Interviewer: What is the target, and where does the binder sit?

Designer: It is a bacterial phasin domain-containing protein. The site is a long, largely hydrophobic surface made mostly of helices, and an 83-residue minibinder lies along it using its first and third helices.

Interviewer: The target sequence is: MSQPPEFEIPENVRDFAEKSVDQAKDAYSQLMDATKKAQDVVAKSSEVMTSGAKELNEKALGFAMDNMDASFKLAGQLVSAKDLQEALEIQSKFARKQMESYTEQTKEISNLMASAAKKAQPK

The binder starts as: SKEKKFKKIENIADRLLSIILKIIELIKKGKATKKSIKKAQKEWKEIEEEVENDKEGNPEKKYVLWILTPIFQNPVQLGSVLA

What kind of evidence are we discussing?

Designer: Every structure and every effect on binding is a computed prediction, with nothing measured.

Interviewer: Each variant is compared with the parent sequence, the best binder up to that point. What does L to E at position 17 do?

Designer: Predicted affinity falls sharply. In helix 1, the leucine rests against target S20, Q23 and A24. Glutamate reaches only Q23, and its hydrogen bond there apparently cannot repay the lost nonpolar packing.

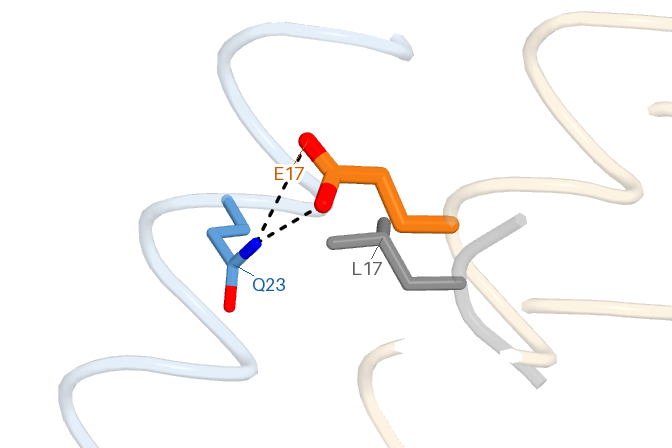
L to E at position 17 beside target Q23, with the old binder overlaid on the new pose, the old side chain gray, the new orange and target residues blue. Here and below, any dashes link polar atoms that lie close in one sampled model; the text goes by what most predictions agree on, which may be fewer bonds.

Interviewer: And L to A at position 21, with I to L at position 24?

Designer: The pair is predicted to be harmful. Binder L24 adds target Y28 to its contacts, but alanine gives up position 21's light touch on target Q23, A24 and A27. Binder L17 loses packing and binder K28 its hydrogen bond, suggesting a less snug helix 1.

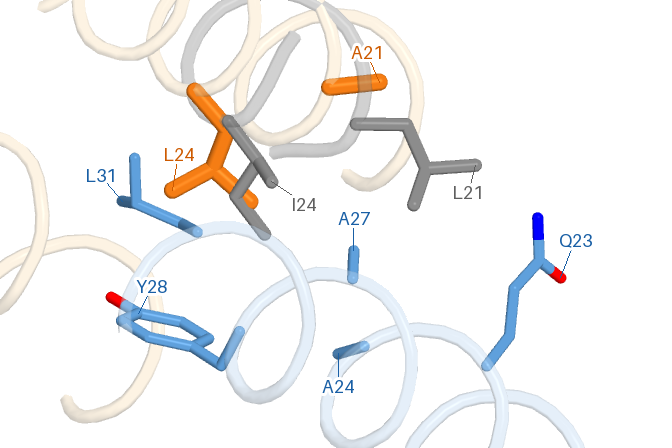
L to A at position 21 and I to L at position 24, with target Q23, A24, A27, Y28 and L31.

Interviewer: What about F to I at position 6 and E to S at position 60?

Designer: Predicted affinity falls. Position 6 trades target N12 and V13 for F16, while the shorter serine in helix 3 loses target P10. Binder Y63 also parts from target L84 and A87. This variant alone cannot separate the two mutations.

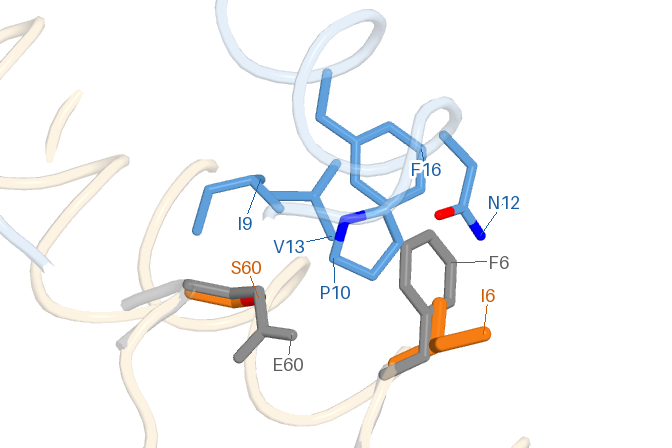
F to I at position 6 and E to S at position 60, overlaid near target P10, N12, V13 and F16.

Interviewer: How does I to V at position 27 fare?

Designer: Predicted affinity rises, and this becomes the parent sequence. Valine is one carbon smaller, yet both branched side chains meet target L31, so the contacts do not explain the gain.

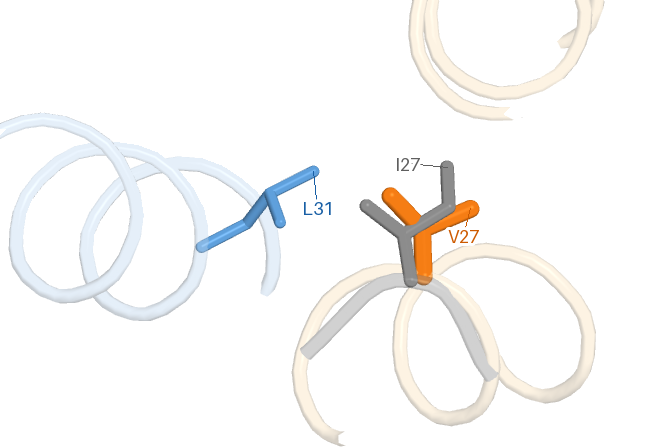
I to V at position 27 beside target L31.

Interviewer: Take Y to W at position 63 with W to L at position 66.

Designer: Together they are predicted to be very harmful. The larger ring at 63 gains target R14, A17 and V79 but leaves L84 and A87. Leucine keeps position 66's partners, while binder P70 loses packing against target S71 and F94. Redistributing bulk may unsettle helix 3.

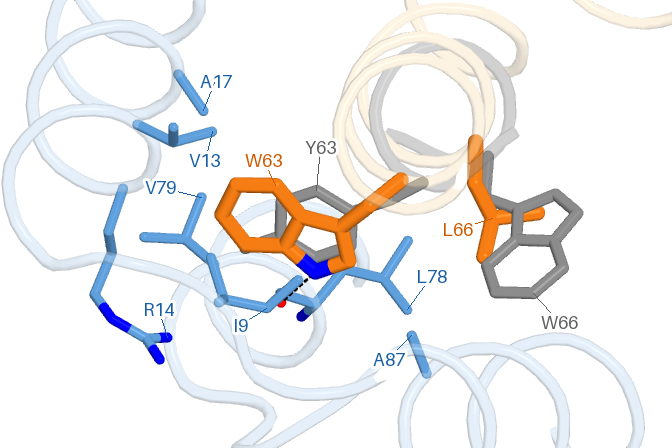
Y to W at position 63 and W to L at position 66, among target R14, A17, L78, V79 and A87.

Interviewer: What follows from F to Y at position 6 and E to P at position 10?

Designer: A steep fall in predicted affinity. The ring at 6 moves from target N12 and V13 to K19, and position 10 lets go of target F16. Proline lacks the backbone hydrogen that helices use for bonding, so it may also distort helix 1.

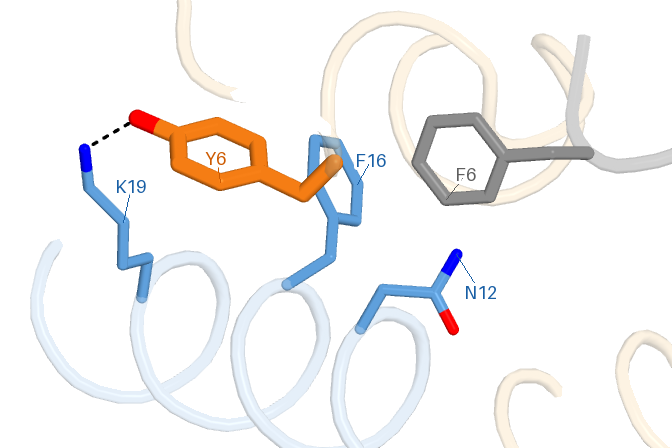
F to Y at position 6, overlaid near target N12, F16 and K19.

Interviewer: And E to S at position 60 by itself?

Designer: Predicted affinity falls sharply. Serine again keeps target V13 but loses P10, and binder Y63 loses packing with target L78, L84 and A87. Glutamate's length may help seat this end of helix 3.

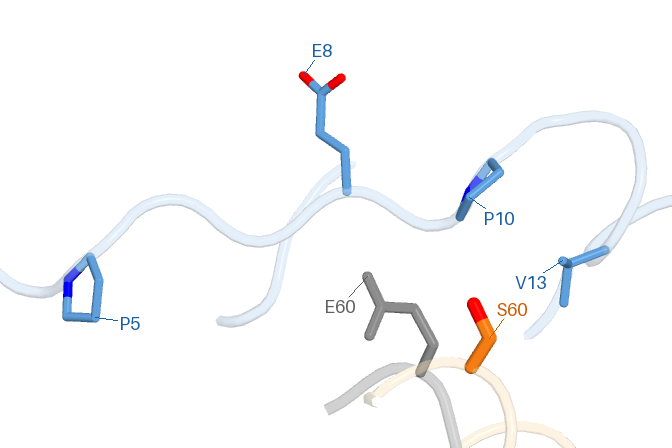
E to S at position 60, with target P5, E8, P10 and V13.

Interviewer: How about F to N at position 6 with V to Y at position 64?

Designer: That is predicted to be harmful. Tyrosine hydrogen-bonds to the backbone of target V13 and reaches F16 and A17. However, the small, polar asparagine has no lasting contact, and binder I9 leaves target V13. Those losses may outweigh the additions.

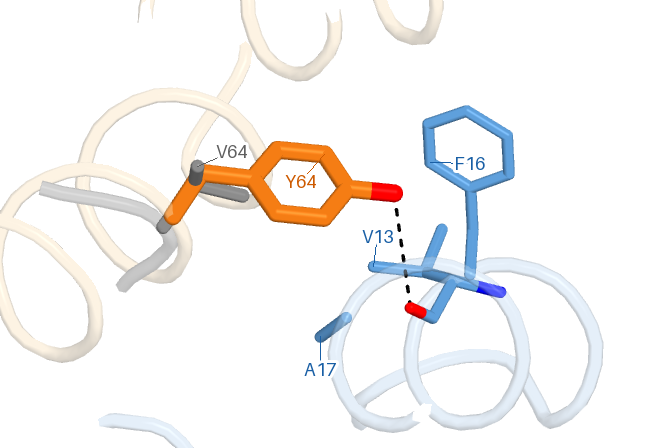
V to Y at position 64, with target V13, F16 and A17.

Interviewer: What of L to Q at position 17 and I to L at position 67?

Designer: Predicted affinity falls a long way, although binder L67 adds target A17 and V21. Glutamine replaces packing against target Q23 with a hydrogen bond, and binder D14 loses target F16. Alongside the earlier glutamate, this suggests position 17 prefers a nonpolar side chain, though either mutation could contribute.

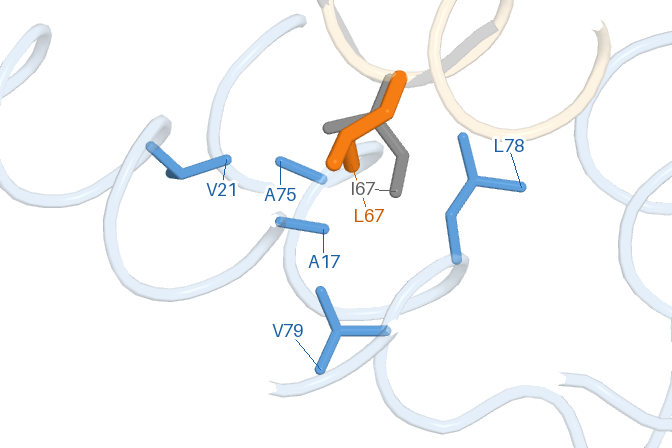
I to L at position 67, among target A17, V21, A75 and L78.

Interviewer: Consider I to M at position 24 and E to M at position 60.

Designer: They are predicted to be very harmful, and the binder sits differently. Position 24 moves from target A27, Y28 and L31 to M68 and F72, and position 60 from target P10 and V13 to L84. The flexible methionines may favor another arrangement.

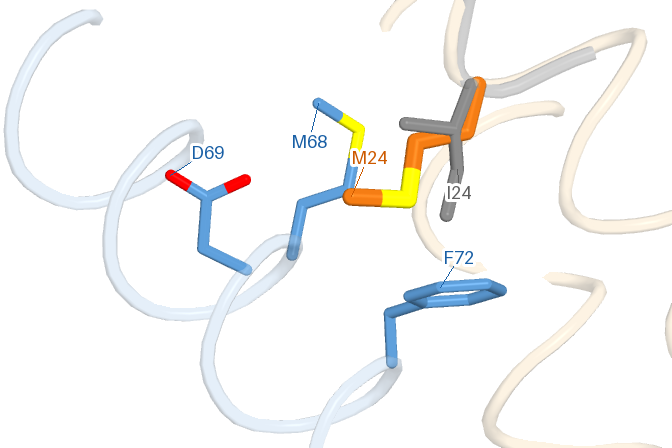
I to M at position 24, overlaid near target M68, D69 and F72.

Interviewer: And K to R at position 28 with P to M at position 70?

Designer: Predicted affinity falls steeply. Arginine keeps the charge but lacks lysine's hydrogen bond to target Q30. Methionine exchanges packing against target S71 and F94 for L78, and binder I67 loses target A75. Proline's compact ring may fit this spot better.

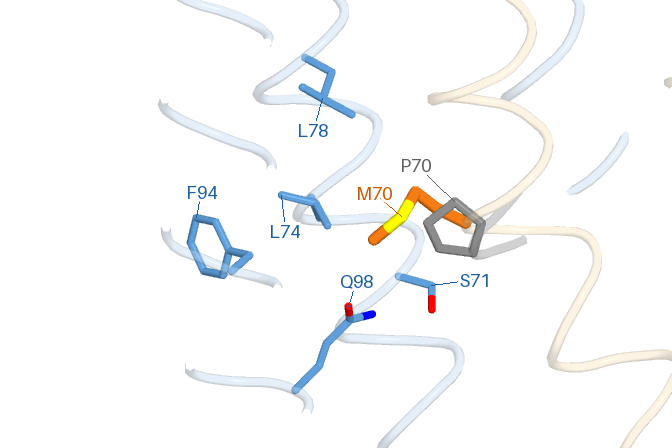
P to M at position 70, with target S71, L74, L78 and F94.

Interviewer: What happens with E to F at position 10 and P to V at position 59?

Designer: The fall in predicted affinity is large. In the parent sequence, E10 lies against target F16, and P59 grazes target E6 and L84. The variant cannot be placed reliably, so its contacts offer no explanation.

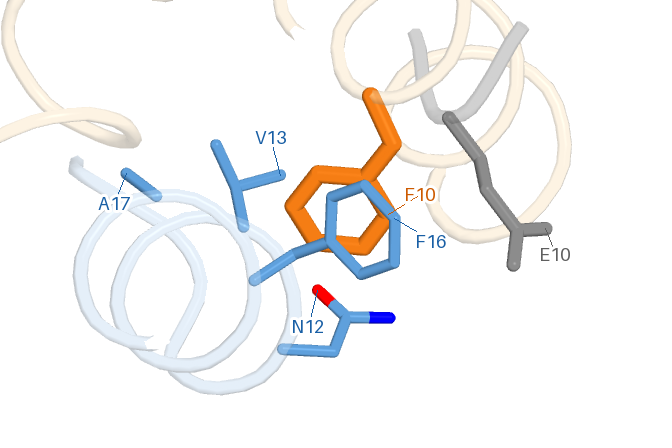
E to F at position 10, laid onto the earlier pose near target N12, V13, F16 and A17.

Interviewer: How about Y to E at position 63 and L to M at position 78?

Designer: This variant is predicted to be very harmful, and its placement is also uncertain. Binder L78 normally meets target L31, while Y63 nestles among target I9, V13, L78, L84 and A87. A charge in that oily pocket is plausibly costly, though its effect is not isolated.

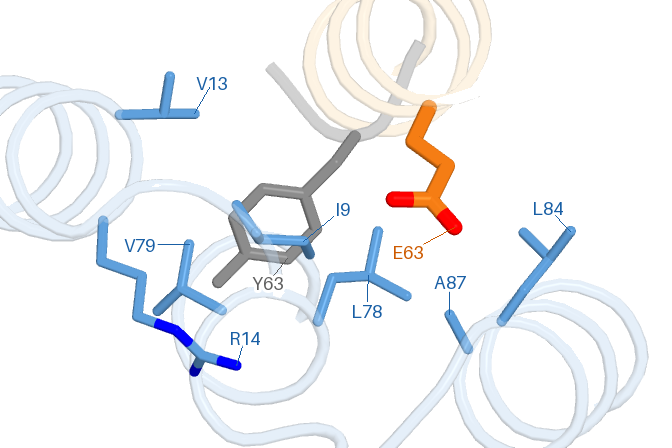
Y to E at position 63, with target I9, V13, L78, L84 and A87.

Interviewer: What about D to S at position 14 and P to A at position 75?

Designer: Predicted affinity rises, and both join the parent sequence. Serine only brushes target F16, where aspartate packed, and alanine leaves target Y28 to graze M68. Binder P70 loses contacts, but binder I71 gains target S71, binder L78 gains target Y28, and binder N74 hydrogen-bonds to the backbone of target N67. Removing a proline may let helix 3 resettle, though neither mutation earns sole credit.

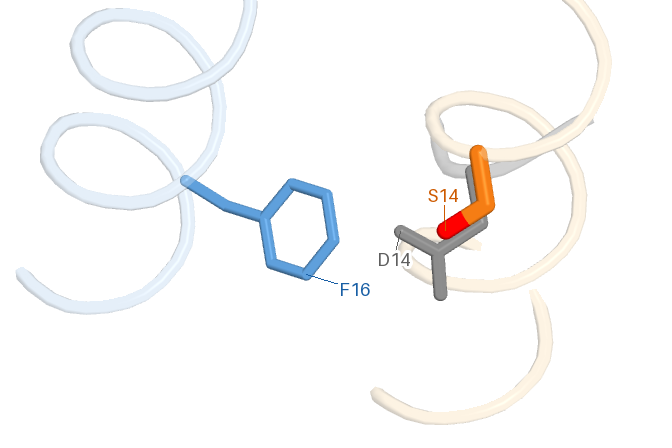
D to S at position 14 beside target F16.

Interviewer: And K to Q at position 28 with Y to V at position 63?

Designer: Predicted affinity falls sharply. Glutamine retains only target L31, losing the hydrogen bond to Q30. Valine retains only target I9, losing the hydrogen bond to the backbone of target L78, and is probably too small for the pocket.

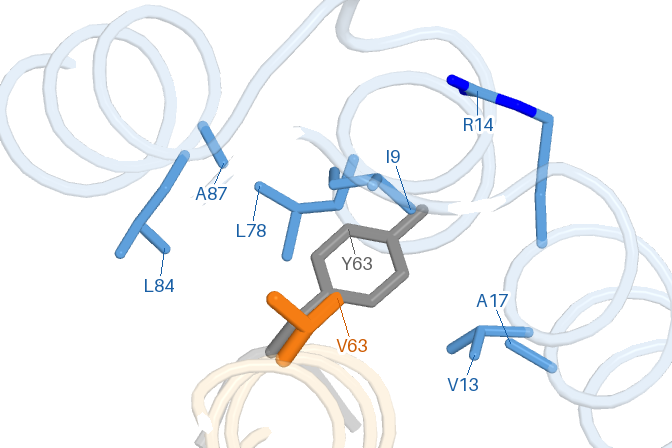
Y to V at position 63, with target I9, V13, L78, L84 and A87.

Interviewer: What do I to A at position 20 and L to A at position 82 do?

Designer: They are predicted to be very harmful. Binder I20 skims target A24, and binder L82, at the far end of helix 3, leans on target T35 and L61. Neither alanine holds a contact, presumably for lack of reach.

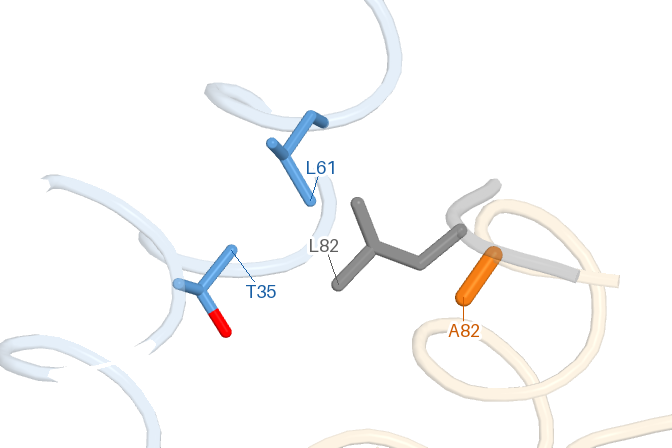
L to A at position 82, with target T35 and L61.

Interviewer: What about F to I at position 6 alone?

Designer: It is predicted to be harmless, with no clear gain, so the parent sequence keeps F6. Isoleucine holds target N12 and swaps V13 for F16. This points toward serine at 60 as the problem in the earlier pair, although the parent sequence has since changed.

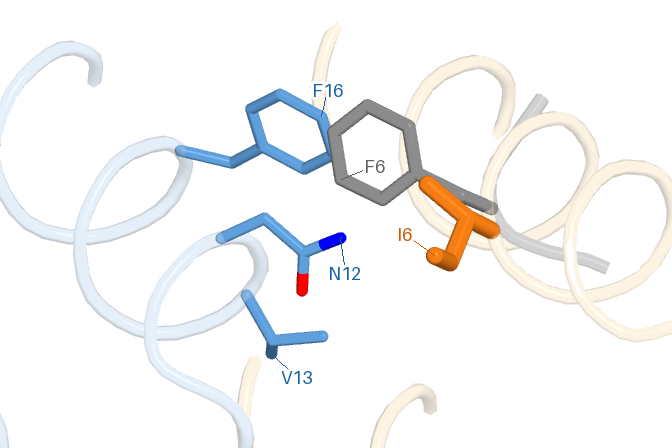
F to I at position 6, with target N12, V13 and F16.

Interviewer: And L to A at position 65 with L to F at position 68?

Designer: The pair is predicted to be helpful, and both are kept. Position 65 has no stable target contact either way. At 68, phenylalanine presses against target S20 and V21, which leucine only grazed. Better filling is a plausible reason, but the mutations are not separated.

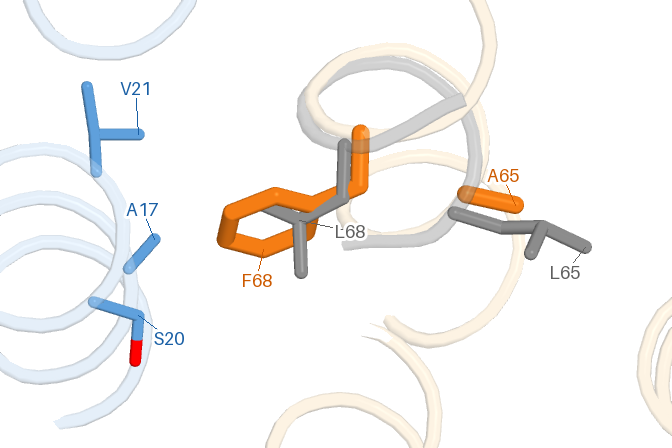
L to A at position 65 and L to F at position 68, with target A17, S20 and V21.

Interviewer: Which design is best overall?

Designer: That one, carrying S14, V27, A65, F68 and A75. Its predicted affinity is far above the start's, and its interface is modelled confidently.

Its sequence is: SKEKKFKKIENIASRLLSIILKIIELVKKGKATKKSIKKAQKEWKEIEEEVENDKEGNPEKKYVAWIFTPIFQNAVQLGSVLA

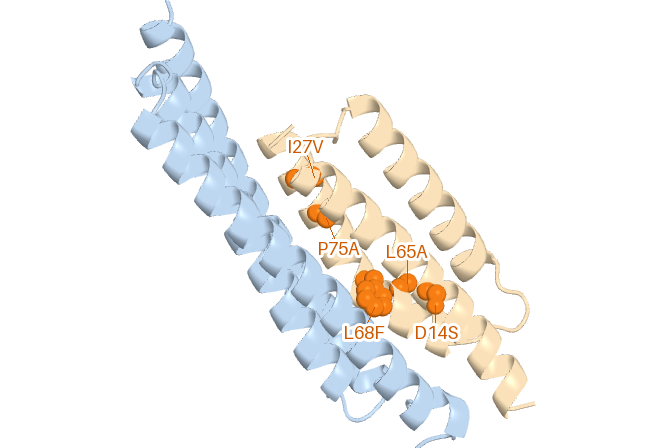
The final complex, with the target pale blue, the binder pale orange and side chains that differ from the start as orange spheres.

Interviewer: So what does this target want from a binder?

Designer: The predictions favor two helices with closely fitted, mostly nonpolar faces. On binder helix 1, that means phenylalanine or isoleucine at 6, L17, I24 and the smaller V27, with K28 hydrogen-bonding to target Q30. On helix 3, they favor E60's reach, Y63 filling its hydrophobic pocket while bonding to the target backbone, and packing from W66, I67, F68, P70, L78 and L82. Many of these preferences rest on paired mutations.

They argue against polar replacements at 17, serine at 60, replacing Y63, proline at 10 and trimming hydrophobic contacts at 20 and 82. New contacts often bring no predicted gain when established packing is lost along the way.